The target is the imidazole glycerol phosphate synthase subunit HisH from Clostridioides difficile.

Target sequence: MGWNNLKFNKQDPILKYIKEDEYVYFVHSYYAHSQNSEMIAYTEYEKNIPAIVRKDNVYGIQFHPEKSGETGLNILKAYKEVIEN

Starting minibinder sequence: DDEIFEFPFRLDDDVDEVVIIVFFPVGEDSDDDLVDVVDSVARRVRRSKRKKVNVLVLEYDVDEDEEDIERRARRIARFLGLKDVSGITIVR

Predicted starting complex, target first:
Amino acid sequence: MGWNNLKFNKQDPILKYIKEDEYVYFVHSYYAHSQNSEMIAYTEYEKNIPAIVRKDNVYGIQFHPEKSGETGLNILKAYKEVIEN
Amino acid sequence: DDEIFEFPFRLDDDVDEVVIIVFFPVGEDSDDDLVDVVDSVARRVRRSKRKKVNVLVLEYDVDEDEEDIERRARRIARFLGLKDVSGITIVR
Repeated sequence: MGWNNLKFNKQDPILKYIKEDEYVYFVHSYYAHSQNSEMIAYTEYEKNIPAIVRKDNVYGIQFHPEKSGETGLNILKAYKEVIEN
Repeated sequence: DDEIFEFPFRLDDDVDEVVIIVFFPVGEDSDDDLVDVVDSVARRVRRSKRKKVNVLVLEYDVDEDEEDIERRARRIARFLGLKDVSGITIVR
């Protein structure tokens, strides 16, 4: 809950404009109880919390990118490029 | 569950490509996590057989005001350049 830094688990176009350890805003933090093979980014808060997940053309984001400053907007910018290409 | 999602977009539209923003409820009683939700949505998209379907799954707290969730959705859709026809779905 609050501002936490992102750790990368695998490469993905959605990470194009950000670097590891940039901060994003989480209103709530829910752990993953399922397999993490689809996790692109996570944050460490006692346990790893999935931050960005992808399967095919479906992305999931637990933080609020619209409230996460430049980092959040850069994530949305990269996502916009994914859906436009 | 297979009833968590519903696409607001009709399959008989002329558009081969669609972008959907899905707001998924989370709370103390939620059994699903983000990974499970994304996996389920991807299976639904694969069944749709549309040429290109992009879905962005976001979480909302079941205690949030629906107006606040809609405001979030419109800000994100505006940033992405989406029209209101691309669909915003709030799963209950």

All structures and outcomes are computed, with each effect inferred by comparing predicted interfaces rather than measured.

## Candidate 1

Carrying N54Q/I76P, the binder is predicted to interact far more weakly with the target than the starting design does. Originally, binder Asn54 rests against target Ile83, and binder Ile76 against target Glu66. The variant cannot be placed reliably, so its contacts are unknown. Proline may disrupt the binder's third helix, although the mutations are not tested separately.

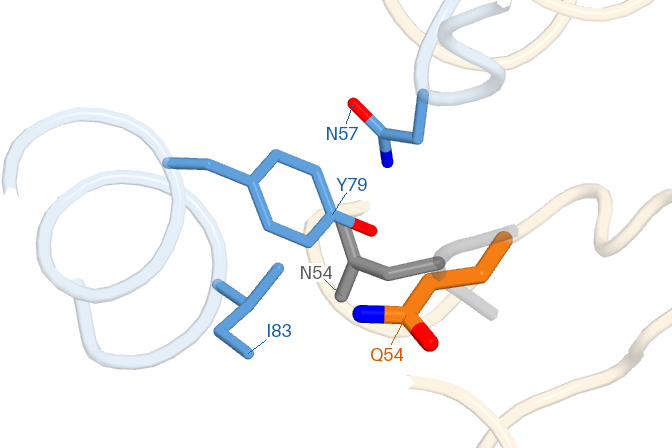
N54Q overlaid on the starting pose near target Asn57, Tyr79 and Ile83, with the old side chain gray, the new one orange and target residues blue. Throughout, dashed lines are the polar contacts of just the one model drawn; the text counts only contacts that most of the models share.

## Candidate 2

Upon L34W/L56Y, the complex is predicted to form much less readily. Binder Leu34 lies against target Val53, Gly60, Ile61 and Gln62, and tryptophan adds Ala32 and Pro50. Binder Tyr56 trades target Tyr59 for Pro65 and Leu76, while the salt bridge from binder Asp39 to target Lys55 disappears. The two larger rings may together displace the binder.

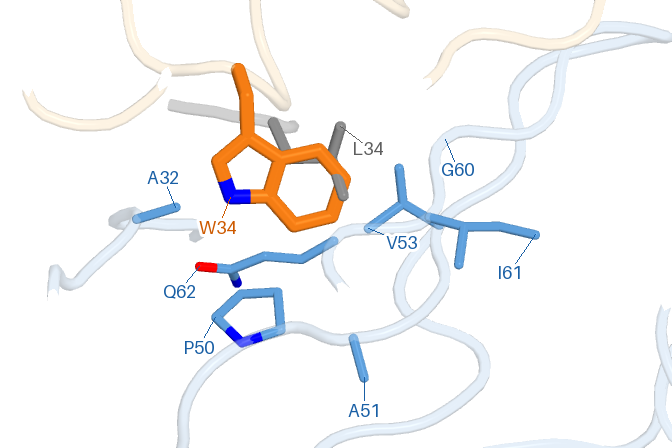
L34W with target Ala32, Pro50, Val53 and Gly60 to Gln62.

## Candidate 3

Under E28P/E59M/T89L, predicted binding is better. Binder Pro28 meets target Tyr30, where glutamate had no stable contact. Binder Met59 still touches target Gln62 and adds a backbone hydrogen bond to Ile61, extending the pairing between the two proteins' strands. Binder position 89 remains outside the interface. No single mutation can be credited, and all three enter the parent sequence.

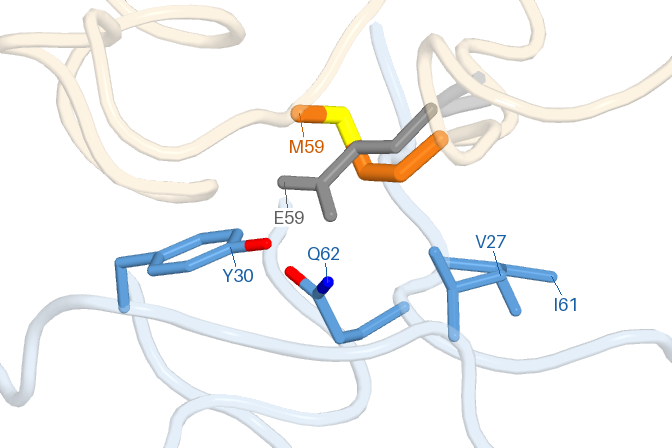
E59M with target Val27, Tyr30, Ile61 and Gln62.

## Candidate 4

The D36V/F79W variant is predicted to be inconsequential, and the parent sequence stays. Binder position 36 makes no lasting contact in either form. Binder Trp79 covers target Leu73, Leu76 and Lys77, as phenylalanine does, and also reaches Lys80. This target helix seems to accept the larger ring without rewarding it.

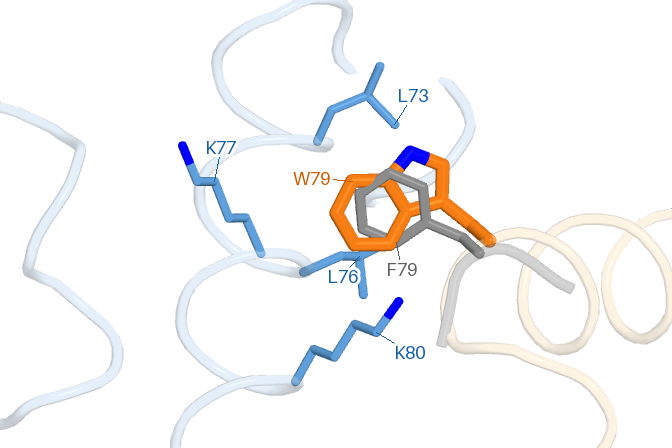
F79W with target Leu73, Leu76, Lys77 and Lys80.

## Candidate 5

The binder bearing P28G/R46K is expected to engage the target about as tightly as the parent sequence does. Binder Gly28 loses target Tyr30, and binder Lys46 only grazes Asp56, with which arginine forms a salt bridge. Both contacts appear dispensable, though new hydrogen bonds from binder Asp33 and Asp36 to target His33 may compensate.

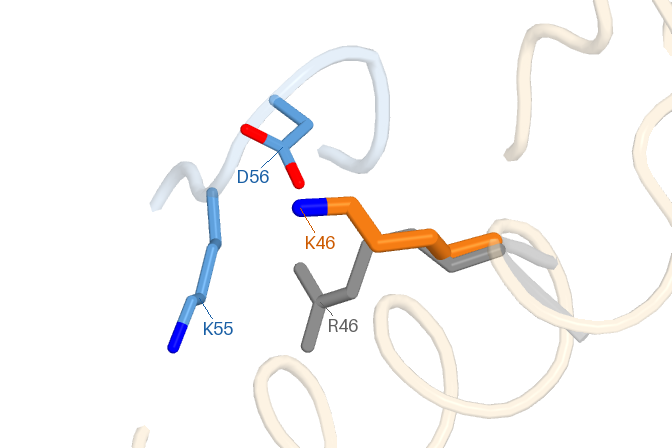
R46K with target Lys55 and Asp56.

## Candidate 6

Carrying L34W/V35F/F79D, the binder forms a predicted interaction that roughly matches that of the parent sequence. Binder Trp34 gives up target Ile61 but gains Ala32 and a backbone hydrogen bond to His33. Binder Phe35 shifts from target Val53 to Asn36, and binder Asp79 retains Leu73 and Leu76. Tryptophan can therefore be accommodated, which suggests that Tyr56 or the combination harms candidate 2, although the backgrounds differ.

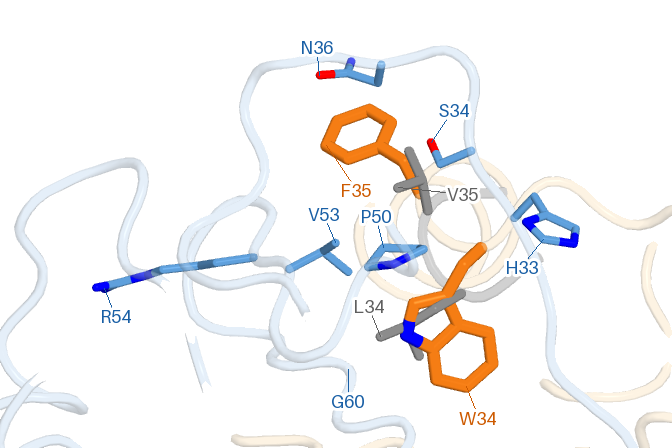
L34W/V35F with target His33, Asn36, Pro50 and Val53.

## Candidate 7

Upon S30D/R72A, the modelled complex forms about as readily. Binder position 30 stays clear of the target. Binder Ala72 still touches target Glu66 but loses arginine's salt bridge to it and hydrogen bond to His64. Binder Glu64 now bonds to target His64, perhaps offsetting the loss.

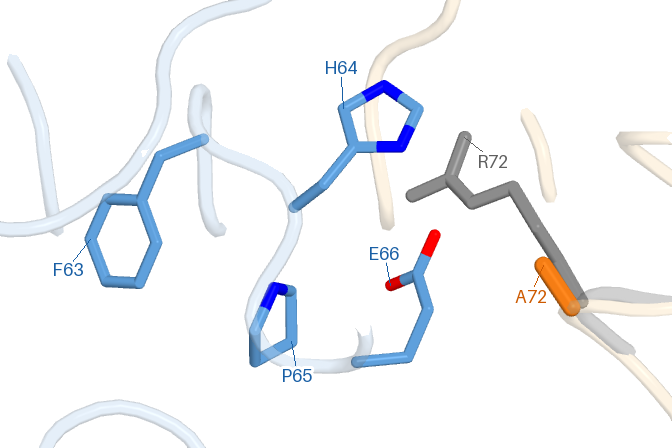
R72A with target Phe63 to Glu66.

## Candidate 8

Under G27V/L34Y/R72S, predicted binding is worse. Binder Tyr34 keeps leucine's partners and adds a hydrogen bond to the backbone of target Pro50. Binder Ser72 replaces the salt bridge to target Glu66 with a hydrogen bond and releases His64. Binder Val27, like glycine, only brushes target Tyr30, but neighbouring Pro28 loses that ring. Valine may restrict the loop, although the cause is not isolated.

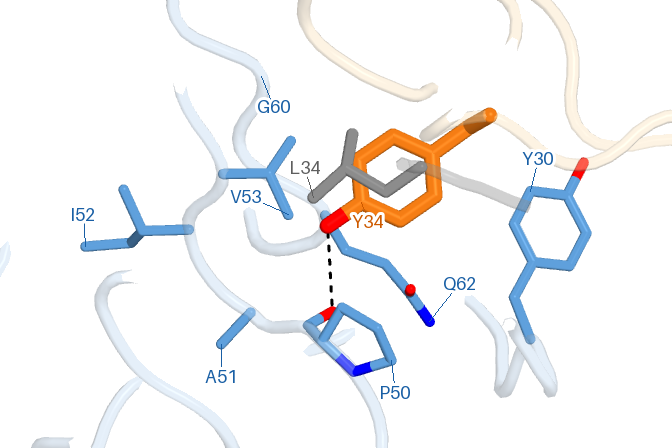
L34Y with target Pro50 to Val53, Gly60 and Gln62.

## Candidate 9

For V38L/E64S, the computed verdict is essentially no change. Binder Leu38 keeps target Val53, Arg54 and Val58, exchanging Lys55 for Tyr59 and Gly60. Binder Ser64 loses only a marginal contact with target His64. The largely nonpolar strand surface apparently has room for either valine or leucine.

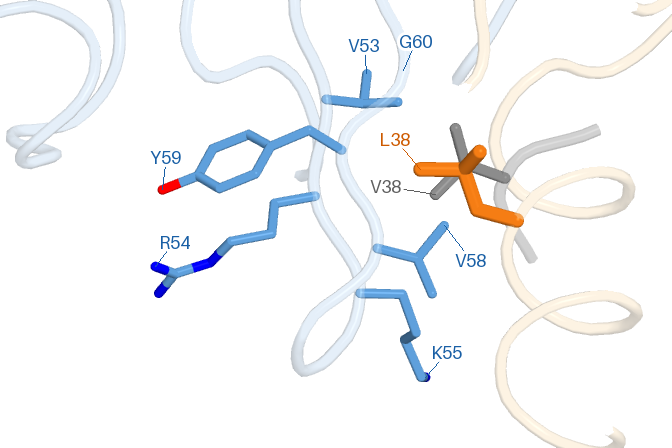
V38L with target Val53 to Lys55 and Val58 to Gly60.

## Candidate 10

The binder bearing V35L/L56F/D61Y is predicted to engage the target less tightly than the parent sequence does. Binder Leu35 adds target Glu38 to Val53, binder Phe56 adds Leu76 to Tyr59, Ile61 and Tyr79, and binder Tyr61 lies more fully against His28. These gains do not explain the decline. As in candidate 2, a ring at position 56 may fit poorly, though neither candidate isolates it.

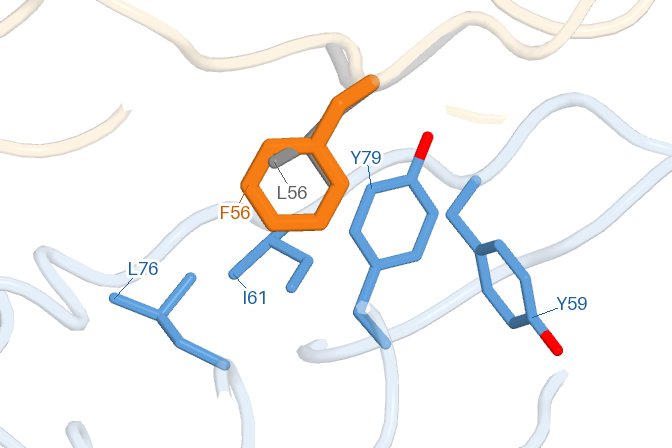
L56F with target Tyr59, Ile61, Leu76 and Tyr79.

## Candidate 11

Carrying F23L/P28E/M59E, the binder is predicted to interact about as strongly as the parent sequence. Binder position 23 has no stable target contact. Restoring both glutamates removes the contact with target Tyr30 and the added backbone bond to Ile61. Those contacts are thus an uncertain explanation for the gain in candidate 3.

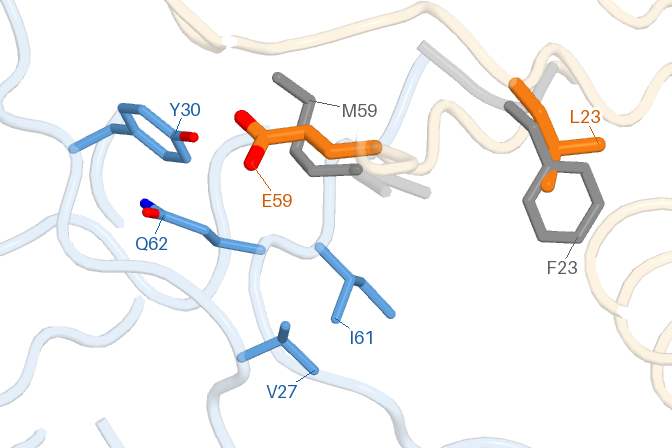
M59E/F23L with target Val27, Tyr30, Ile61 and Gln62.

## Candidate 12

Upon P28A/L58D/M59K, the complex is expected to form less readily. Binder Leu58 packs against target Pro65, whereas aspartate sets a negative charge beside Glu66. Binder Lys59 loses the backbone bond to target Ile61, and binder Ala28 leaves Tyr30. Since candidate 11 tolerates similar losses at positions 28 and 59, repulsion at Asp58 is a plausible cause.

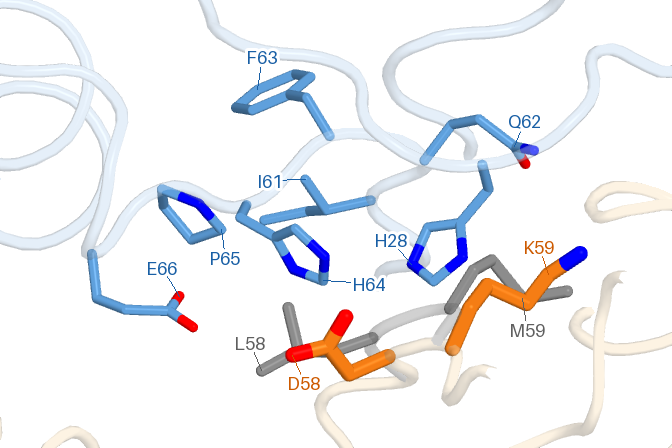
M59K/L58D with target His28 and Ile61 to Glu66.

## Candidate 13

Under L34E/V38I/Y60Q, modelled binding is worse. Binder Glu34 loses all of leucine's contacts, including target Pro50, Val53 and Ile61. Binder Ile38 keeps most of valine's partners, and binder Gln60 only skims target His28. The likeliest cost is at position 34, since a carboxylate is poorly suited to burial against a hydrophobic patch.

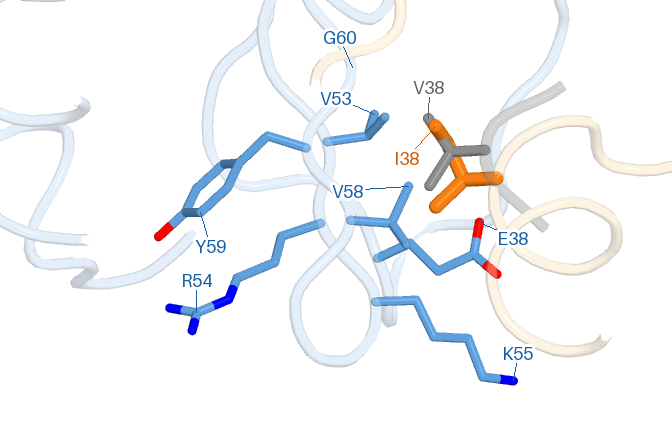
V38I with target Val53 to Lys55 and Val58 to Gly60.

## Candidate 14

The K52P/L56I variant is predicted to be about neutral. Binder Pro52 loses lysine's hydrogen bond to the backbone of target Asn85. Binder Ile56 keeps target Tyr79 but releases Tyr59 and Ile61. Position 56 seems to tolerate an aliphatic side chain even with reduced packing.

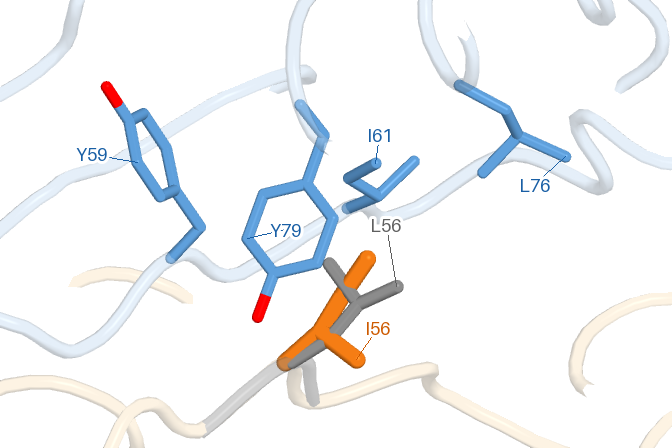
L56I with target Tyr59, Ile61, Leu76 and Tyr79.

## Candidate 15

The binder bearing N54G/R72Y is expected to engage the target less tightly than the parent sequence does. Binder Gly54 keeps only slight contact with target Ile83. Binder Tyr72 leaves target Glu66, stays against His64 and bonds to Lys67. Because candidate 7 tolerates losing the salt bridge, the cost may instead come from tyrosine's bulk or from glycine loosening the binder's pairing strand.

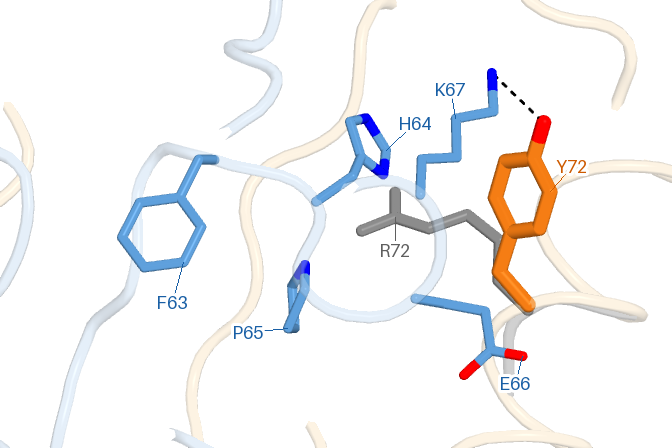
R72Y with target Phe63 to Lys67.

## Candidate 16

Carrying S30N/V38I/V57K, the binder forms a far weaker predicted interaction than the parent sequence. Binder Asn30 grazes target Tyr31 to His33, and binder Lys57 preserves the backbone bonds to Tyr59 and Ile61. However, binder Ile38 loses all stable contact, while binder Val41 and Ala42 leave target Val58 and Lys55. Ile38 stays in contact in candidate 13, so the long, charged Lys57 may be what unseats this helix.

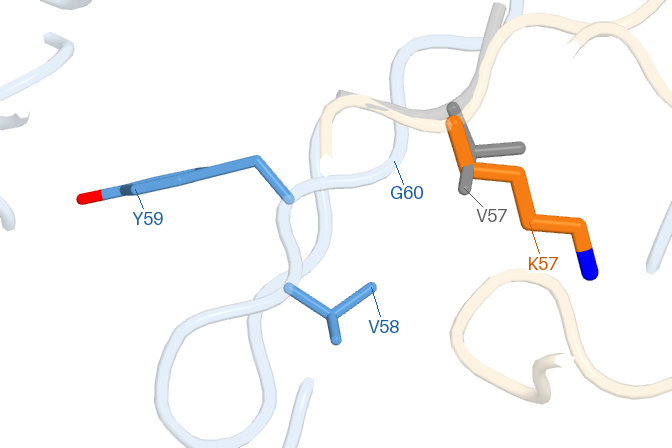
V57K with target Val58, Tyr59 and Gly60.

## Candidate 17

Upon P8F/A42Q, the complex is predicted to form more readily. Binder Ala42 touches only target Lys55, whereas glutamine also reaches Val58 and Asp56, hydrogen bonding to the latter. Its length and neutral amide plausibly suit this turn of mixed charge. Binder Val45 also gains target Val58. Binder position 8 makes no stable contact, but an indirect contribution cannot be excluded. Both mutations join the parent sequence.

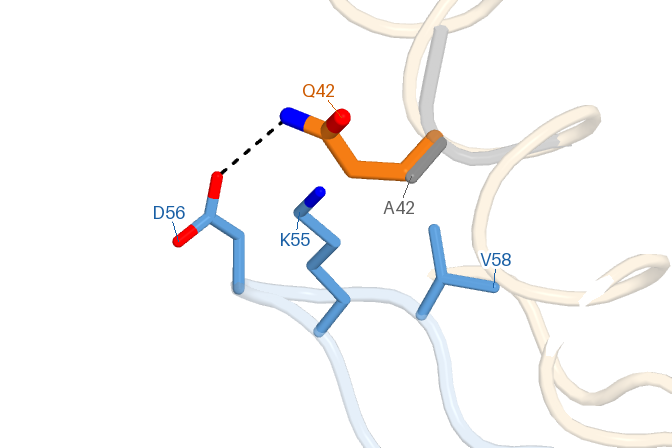
A42Q with target Lys55, Asp56 and Val58.

## Candidate 18

Under D32I/V35H/K52I, predicted binding is worse. Binder Ile32 settles against target Ala32 and forms a backbone bond with His33, while binder His35 trades target Asn36 for Glu38. Binder Ile52 bonds through its backbone to target Asn57, replacing lysine's bond to Ile83. Binder Asp33 loses target Ala32 and Ser34, so the loop rearrangement may cost more than it gains.

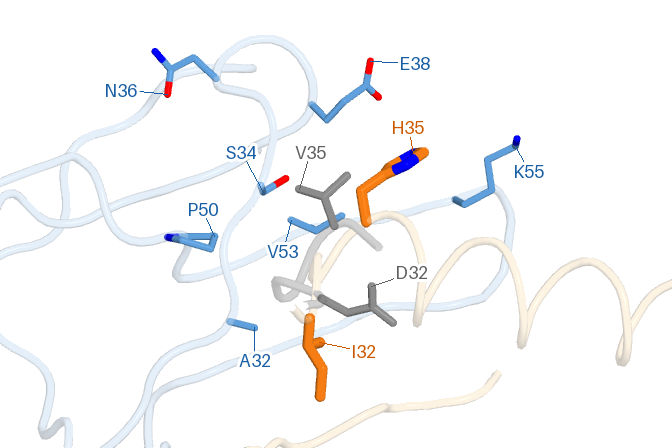
V35H/D32I with target Ala32, Ser34, Asn36, Glu38 and Val53.

## What the predictions favor

The best design overall is candidate 17, which carries P8F/E28P/A42Q/E59M/T89L and has a confidently modelled interface.

Final sequence: DDEIFEFFFRLDDDVDEVVIIVFFPVGPDSDDDLVDVVDSVQRRVRRSKRKKVNVLVLMYDVDEDEEDIERRARRIARFLGLKDVSGILIVR

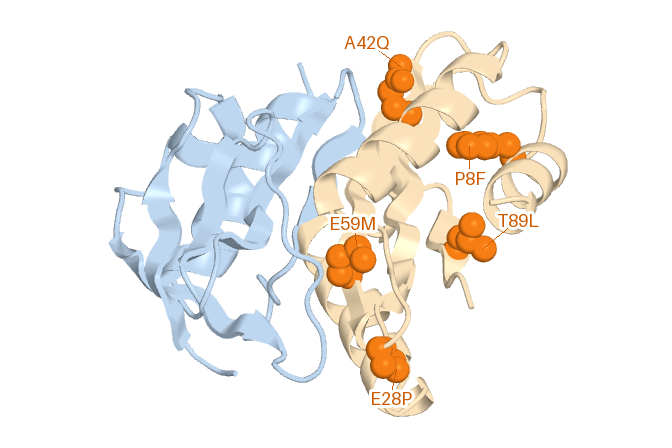
The final complex, with the target pale blue, the binder pale orange and side chains that differ from the start as orange spheres.

The predictions favor a binder strand that pairs with target Asn57, Tyr59 and Ile61 through the backbones of binder Val55, Val57 and Met59. They favor aliphatic side chains at binder position 56, against target Tyr79, and at 58, against Pro65. On the adjacent binder helix, position 34 suits a large hydrophobic residue and 38 suits valine or leucine, both covering target Val53. Glutamine at binder position 42 appears suited to target Asp56. Binder positions 28, 46, 72 and 79 touch the target but accept some substitution.

Although each is tested only alongside other mutations, the changes to avoid in the binder are acidic residues at 34 or 58, rings at 56, lysine at 57, glycine at 54 and proline at 76.